# Mutating a minibinder against a carrier domain-containing protein

The target is a carrier domain-containing protein from the PVC group, possibly a single domain of it.

Target sequence: MDENIEQQIKEMIVERLFLKIKPQDMENDKGLIDVYGIDSFNIMEIVVGLEELYGITIKPGEFKLSNFKTVGTIAEFVRSKKK

Starting binder sequence: SEEELERERRRVLRRLRRLAREVREVVGEAGVEDERIRELFREIEELLQEIEQARSLDEIFELHIAVLYLLRKIARRVVEIVLRRHHRRRRRRR

This is the structural model for those sequences.
Amino acid sequence: MDENIEQQIKEMIVERLFLKIKPQDMENDKGLIDVYGIDSFNIMEIVVGLEELYGITIKPGEFKLSNFKTVGTIAEFVRSKKK
Amino acid sequence: SEEELERERRRVLRRLRRLAREVREVVGEAGVEDERIRELFREIEELLQEIEQARSLDEIFELHIAVLYLLRKIARRVVEIVLRRHHRRRRRRR
């Protein structure tokens, strides 16, 4: 499995959402909503971006904040889906 | 707070219902009849009802994401059907 999942997720998020920060400046454990100001539309875009990037399917029932709170939790979720 | 919860519920439902109407209009204008699209709208209606009953801001936020995702799926499916229909018409004319 790709050990750079966190970095790939950061790059996808910054590019897809047009954030004004560099991917290297995103921290794995900081809240996407409360630190980076990411809203529901942005989370939907992240979900779609993950499906495209990793060839996985994410179901609406999996749209839990515990899965998408931080880059770290997203990476854990992606790793669980790729198995 | 309960006031904050009700304010957010109304805001989210208003926005999502407007978007759903706009997507329904696109489906109608395209003349698309598709069972998967009908299923997706039924799922959206169920999620909107869940927002009506939601007991937390987190729950509303999660449901908001789910509805947006399904609406995007409908929009993509309409485009796919229209493009496939368009290609068939060009071939038949030949």

However believable they seem, the structures and binding effects below are all computed, not measured.

## Round 1

What do the mutations E62I, A66S and L68A do to the starting binder?

Prediction: Together they are strongly disfavored by the calculation. All three lie on helix 3, where the original E62 hydrogen-bonds to the backbone of target L65, A66 touches target F63, and L68 rests against target S40, F41 and M44. The variant has no reliable placement, and the blame cannot be divided. The starting design remains the running best.

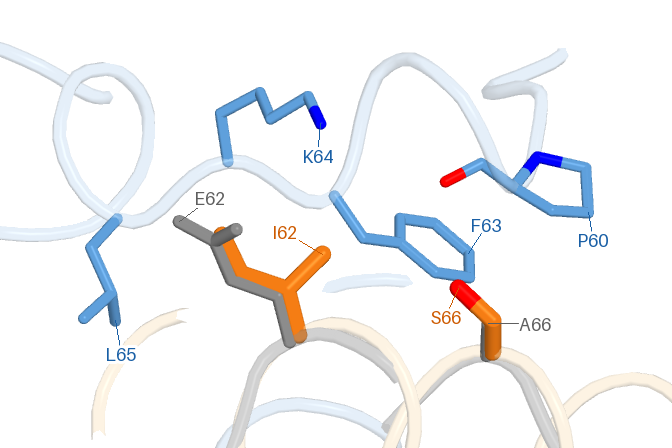
E62I and A66S, laid onto the earlier design's pose near target P60, F63, K64 and L65, with old side chains gray, new ones orange and target residues blue. Each close-up shows one of several predicted models, with close polar atoms joined by dashes; only those that persist from model to model count as bonds in the text.

## Round 2

How does the binder respond to I65L?

Prediction: Predicted binding is much weaker. Binder I65 nestles among target S40, I43, M44 and F63, whereas the leucine variant cannot be placed with confidence. The two side chains are the same size, so this site may prefer one that branches next to the backbone.

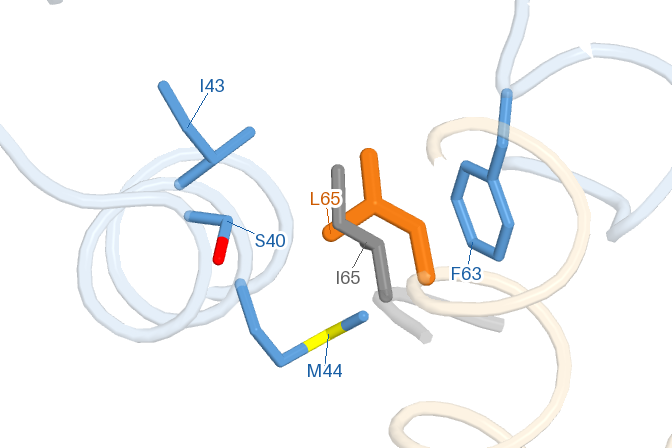
I65L among target S40, I43, M44 and F63.

## Round 3

What happens with E62L alone?

Prediction: The mutation is predicted to destabilize the complex greatly. Binder E62 lies against target K64 and L65 and hydrogen-bonds to the latter's backbone. A leucine side chain cannot make that bond, which may be why no convincing bound arrangement emerges.

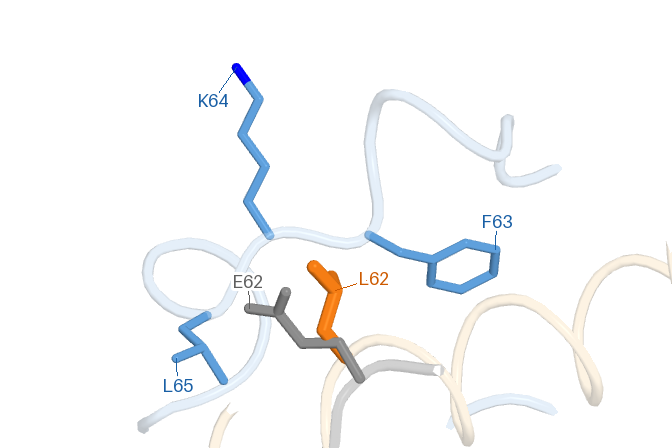
E62L beside target F63, K64 and L65.

## Round 4

Does exchanging one isomer for another, L68I, matter?

Prediction: It is computed to be highly unfavorable. Binder L68 covers target S40, F41 and M44, while isoleucine's contacts are uncertain. Its different branching may fit this patch poorly, and it is also less comfortable in a helix.

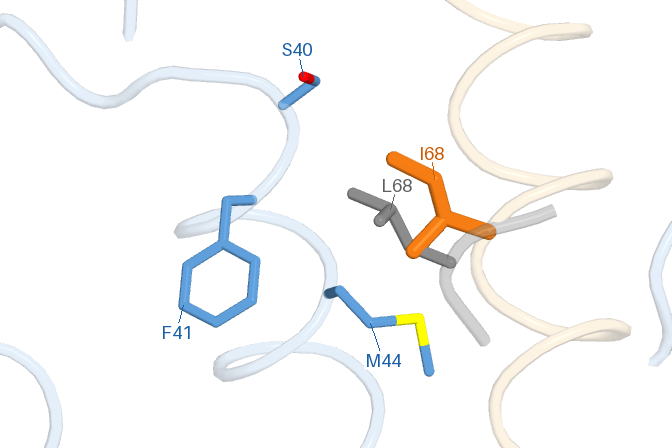
L68I with target S40, F41 and M44.

## Round 5

What is the effect of L70K?

Prediction: The calculation disfavors it by a wide margin. Binder L70 makes a nonpolar contact with target P60, and a charged lysine is plausibly a poor partner for the proline ring. Without a trustworthy model of the variant complex, that remains an inference.

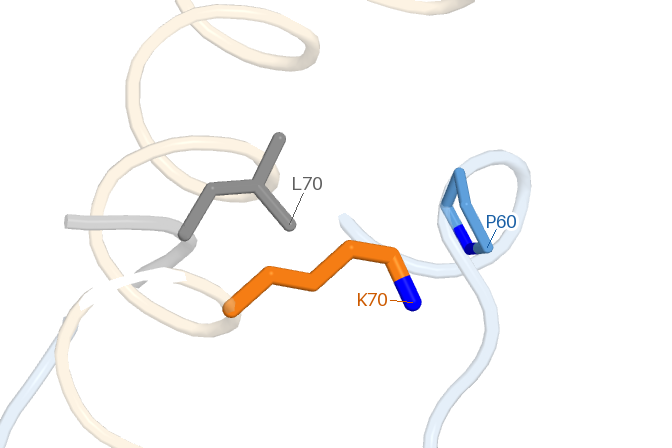
L70K near target P60.

## Round 6

How do F61S, E62V and I65M fare together?

Prediction: Predicted binding is far weaker. Binder F61 normally spreads across target I33, D39, S40, I43 and L65, a surface too broad for serine to cover. The binder also gives up E62's hydrogen-bonding group and I65's branched shape. Its position becomes uncertain, and any of the three mutations could be responsible.

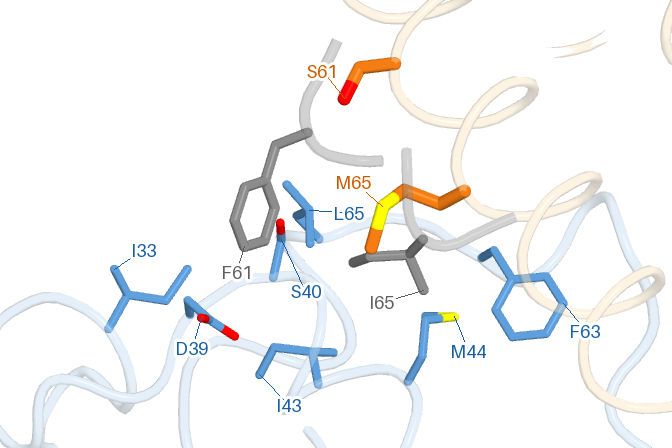
I65M and F61S with target I33, D39, S40, I43, M44, F63 and L65.

## Round 7

What comes of combining F61L, H64N and Y69N?

Prediction: The trio is predicted to destabilize the complex severely. In the running best, H64 hydrogen-bonds to target S40. Binder Y69 lies against target V47, V48, E51 and F63 and hydrogen-bonds to target E51 and the I58 backbone. Removing both rings along with that of binder F61 probably costs much contact surface, though no dependable structure shows which loss matters most.

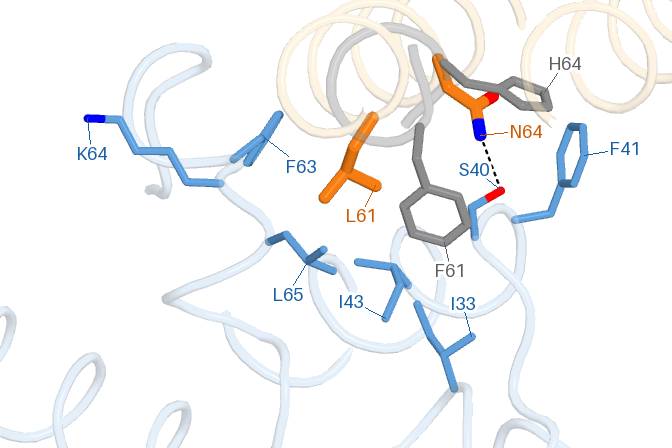
F61L and H64N near target I33, S40, F41, I43 and L65.

## Round 8

And what about F61V, E62M and Y69K?

Prediction: This set is computed to be very unfavorable. Valine is small for the broad site of binder F61, methionine lacks E62's carboxylate, and lysine cannot mimic Y69's ring against target V47, V48 and F63. Lysine could in principle pair with target E51, but the variant's placement is too doubtful to tell, or to single out a cause.

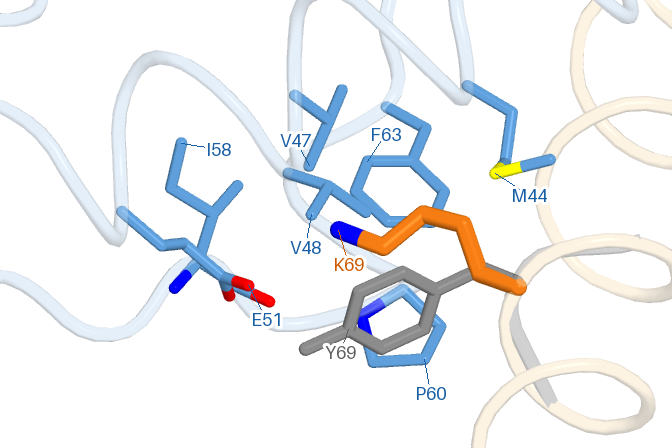
Y69K, laid onto the earlier design's pose, near target V47, V48, E51, I58 and F63.

## Round 9

What does A66L change?

Prediction: It is favored by the calculation and joins the running best. Binder A66 touches only target F63, while leucine reaches target P60 as well. Covering more of this nonpolar patch appears to outweigh the accompanying loss of the hydrogen bond from binder Y69 to the target I58 backbone.

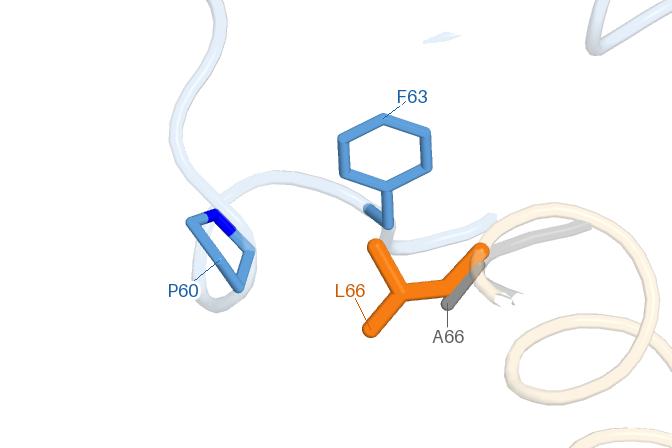
A66L beside target P60 and F63.

## Round 10

With L66 in the binder, how does R72K fare?

Prediction: Predicted binding is stronger, and K72 is carried forward. Both arginine and lysine lean on target M44 and V48 and sit near the like charge of target R16. Lysine also forms a salt bridge with target E45, the likely source of the gain.

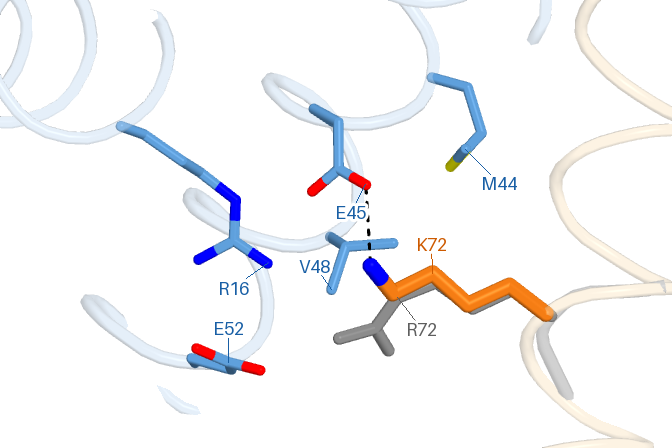
R72K with target R16, M44, E45, V48 and E52.

## Round 11

What follows from R14A, on the binder's helix 1?

Prediction: Predicted binding is essentially unchanged, and the running best keeps R14. Neither arginine nor alanine makes a lasting contact with the target, which is consistent with the neutral result.

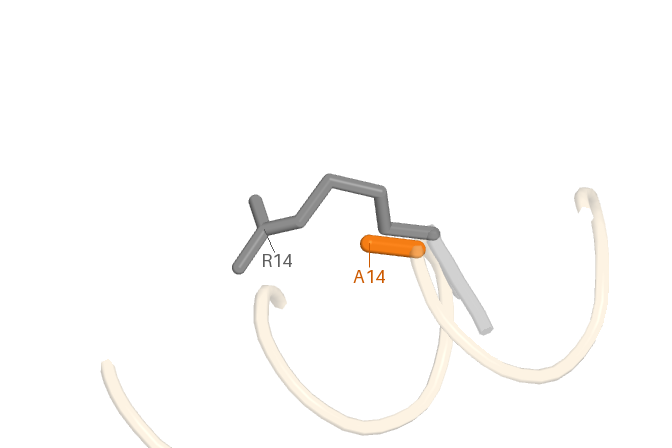
R14A, with no target residue close enough to be drawn.

## Round 12

How does a change of ring, H64F, play out?

Prediction: It is heavily disfavored by the calculation. Phenylalanine still touches target S40 but cannot make histidine's hydrogen bond to it. Binder D58 also loses contact with target L65, and binder F61 with target D39, suggesting that the bond helps seat this end of helix 3.

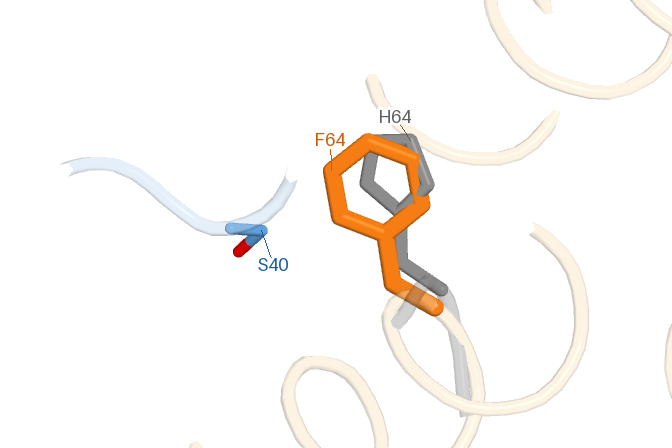
H64F next to target S40.

## Round 13

What happens when E62Q turns an acid into an amide?

Prediction: A large destabilization of the complex is predicted. Glutamine is close to glutamate in shape and can still hydrogen-bond, yet the variant finds no well-defined position on the target. The negative charge of binder E62, beside target K64 and the L65 backbone, therefore seems important.

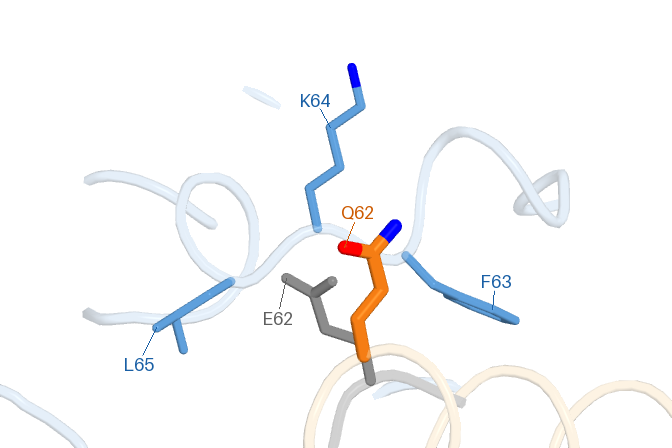
E62Q near target F63, K64 and L65.

## Round 14

What is the result of Y69F?

Prediction: Predicted binding is weaker by a large margin. Phenylalanine retains the ring that lies against target V47, V48 and F63, but lacks the hydroxyl that bonds to target E51. That bond is probably a key anchor, although the variant's own contacts cannot be established.

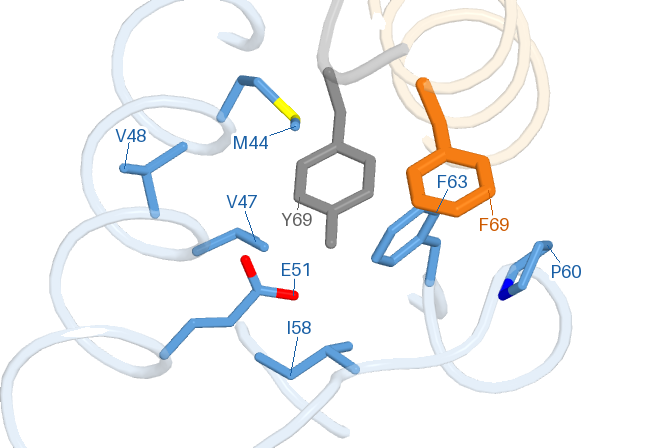
Y69F among target M44, V47, V48, E51 and F63.

## Round 15

How does the running best respond to E62I, I65F and K72L?

Prediction: The combination is computed to be deeply unfavorable. It removes the groups that bond to the target L65 backbone and to target E45, and puts a bulky ring where binder I65 fits beside target I43 and M44. Each could contribute, and the modelled complex is too uncertain to separate them.

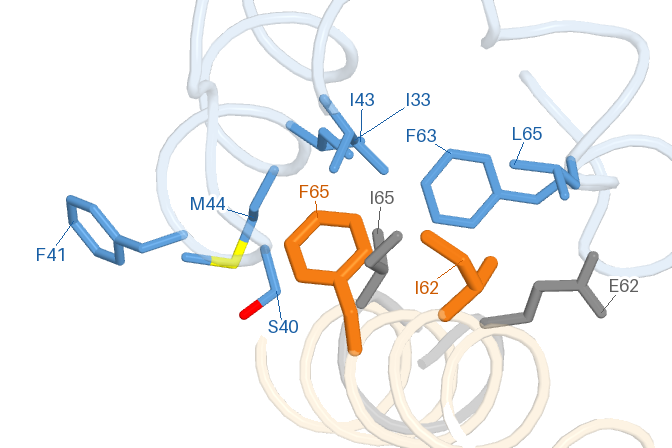
I65F and E62I with target S40, I43, M44, F63 and L65.

## Round 16

What does a small polar side chain do in E62S?

Prediction: The calculation sharply disfavors it, and gives no credible binding arrangement. Serine is uncharged and probably too short to reach the target L65 backbone. Leucine, glutamine and serine have now each been tried alone here, and all point to a need for glutamate's carboxylate.

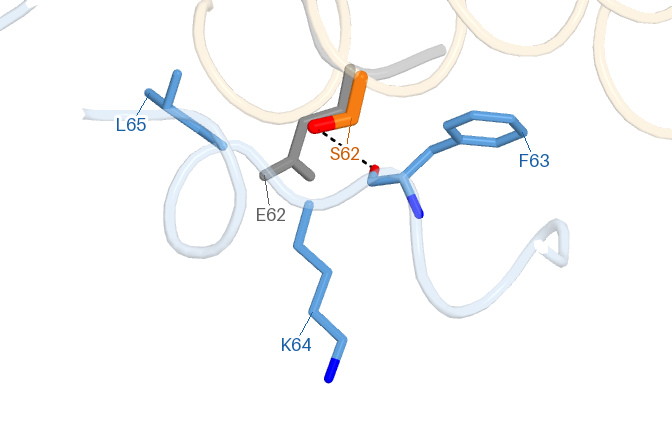
E62S alongside target F63, K64 and L65.

## Round 17

Where does K72A lead?

Prediction: It is predicted to destabilize the complex substantially. Alanine only grazes target M44, giving up lysine's contact with target V48 and its salt bridge to target E45. The bridge from binder R76 to target E52 disappears too. These losses seem to outweigh any relief from removing a positive charge near target R16.

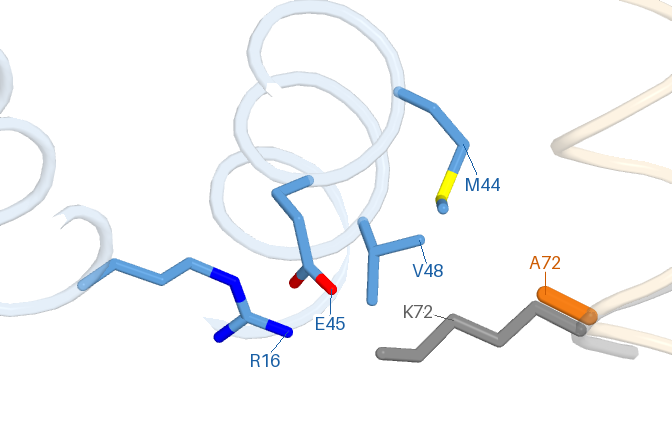
K72A near target R16, M44, E45 and V48.

## Round 18

What does trimming one carbon with I65V do?

Prediction: The mutation is computed to be favorable, and V65 enters the running best. Valine touches the same target residues as isoleucine, S40, I43, M44 and F63, so the contacts do not explain the gain. Unlike leucine, it keeps the branch next to the backbone, and it may sit more easily in a tight space.

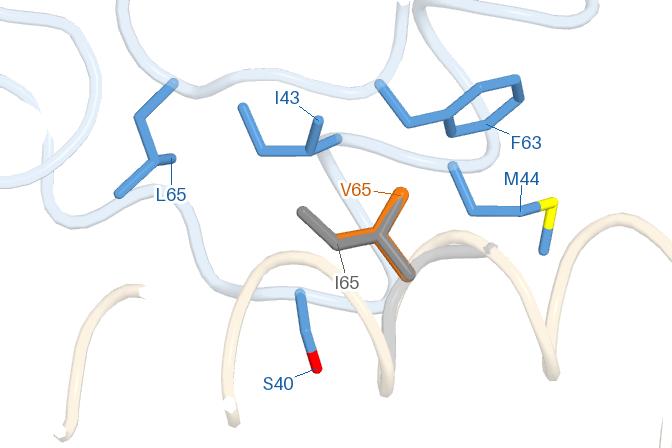
I65V amid target S40, I43, M44, F63 and L65.

## Round 19

What is the joint effect of L19A, H64E and R94Q?

Prediction: They are predicted to stabilize the complex, and all three are kept. Unlike phenylalanine, glutamate at binder position 64 preserves the hydrogen bond to target S40, and binder R15 on helix 1 gains one to the same serine. Binder positions 19, on helix 1, and 94, at the chain's end, make no persistent target contact before or after. The added bond may explain the gain, but no single mutation can be credited.

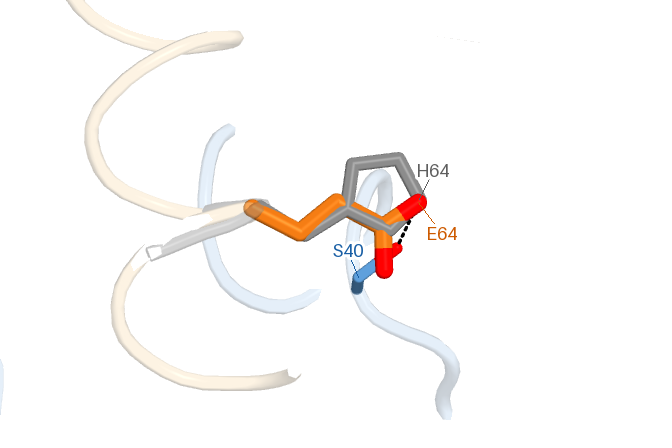
H64E beside target S40.

## Which design comes out on top?

The best overall is the round 19 design, carrying L19A, H64E, I65V, A66L, R72K and R94Q. Its predicted binding is far stronger than the starting binder's, and its interface is modelled with confidence.

Final binder sequence: SEEELERERRRVLRRLRRAAREVREVVGEAGVEDERIRELFREIEELLQEIEQARSLDEIFELEVLVLYLLKKIARRVVEIVLRRHHRRRRRRQ

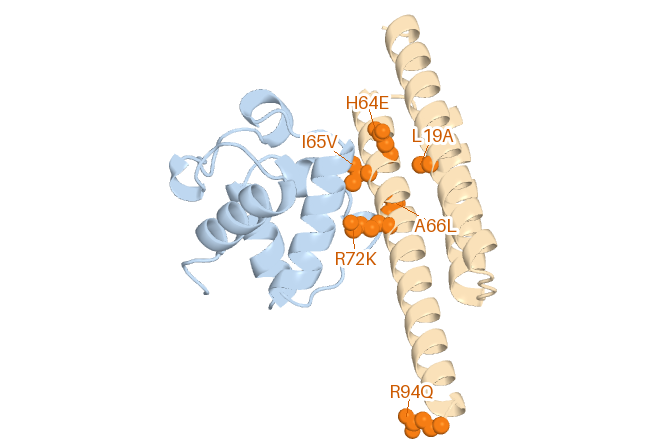
The whole final complex, with the target pale blue, the binder pale orange and side chains that differ from the start as orange spheres.

## What does this target want from a binder?

The predictions favor a helix with a precisely shaped nonpolar face. Binder F61 spans target I33, I43 and L65, while a small, beta-branched V65 fits between target I43, M44 and F63. Binder L66 reaches target P60 and F63, and binder L68 covers target F41 and M44.

Around that face, they favor specific polar partners. Binder E62 bonds to the target L65 backbone and, in the final model, forms a salt bridge with target K64. Binder E64 and R15 hydrogen-bond to target S40, and binder Y69 offers its ring to target V47 and V48 and its hydroxyl to target E51. The binder's positive K72 and R76 pair with target E45 and E52, respectively.

The predictions argue against replacing the binder's glutamate at 62, removing the hydrogen-bonding groups at 64 or 69, putting lysine at 70 or cutting 72 back to alanine. Even leucine at 65 and isoleucine at 68 are strongly disfavored, so on this surface a side chain's shape appears to matter along with its hydrophobicity.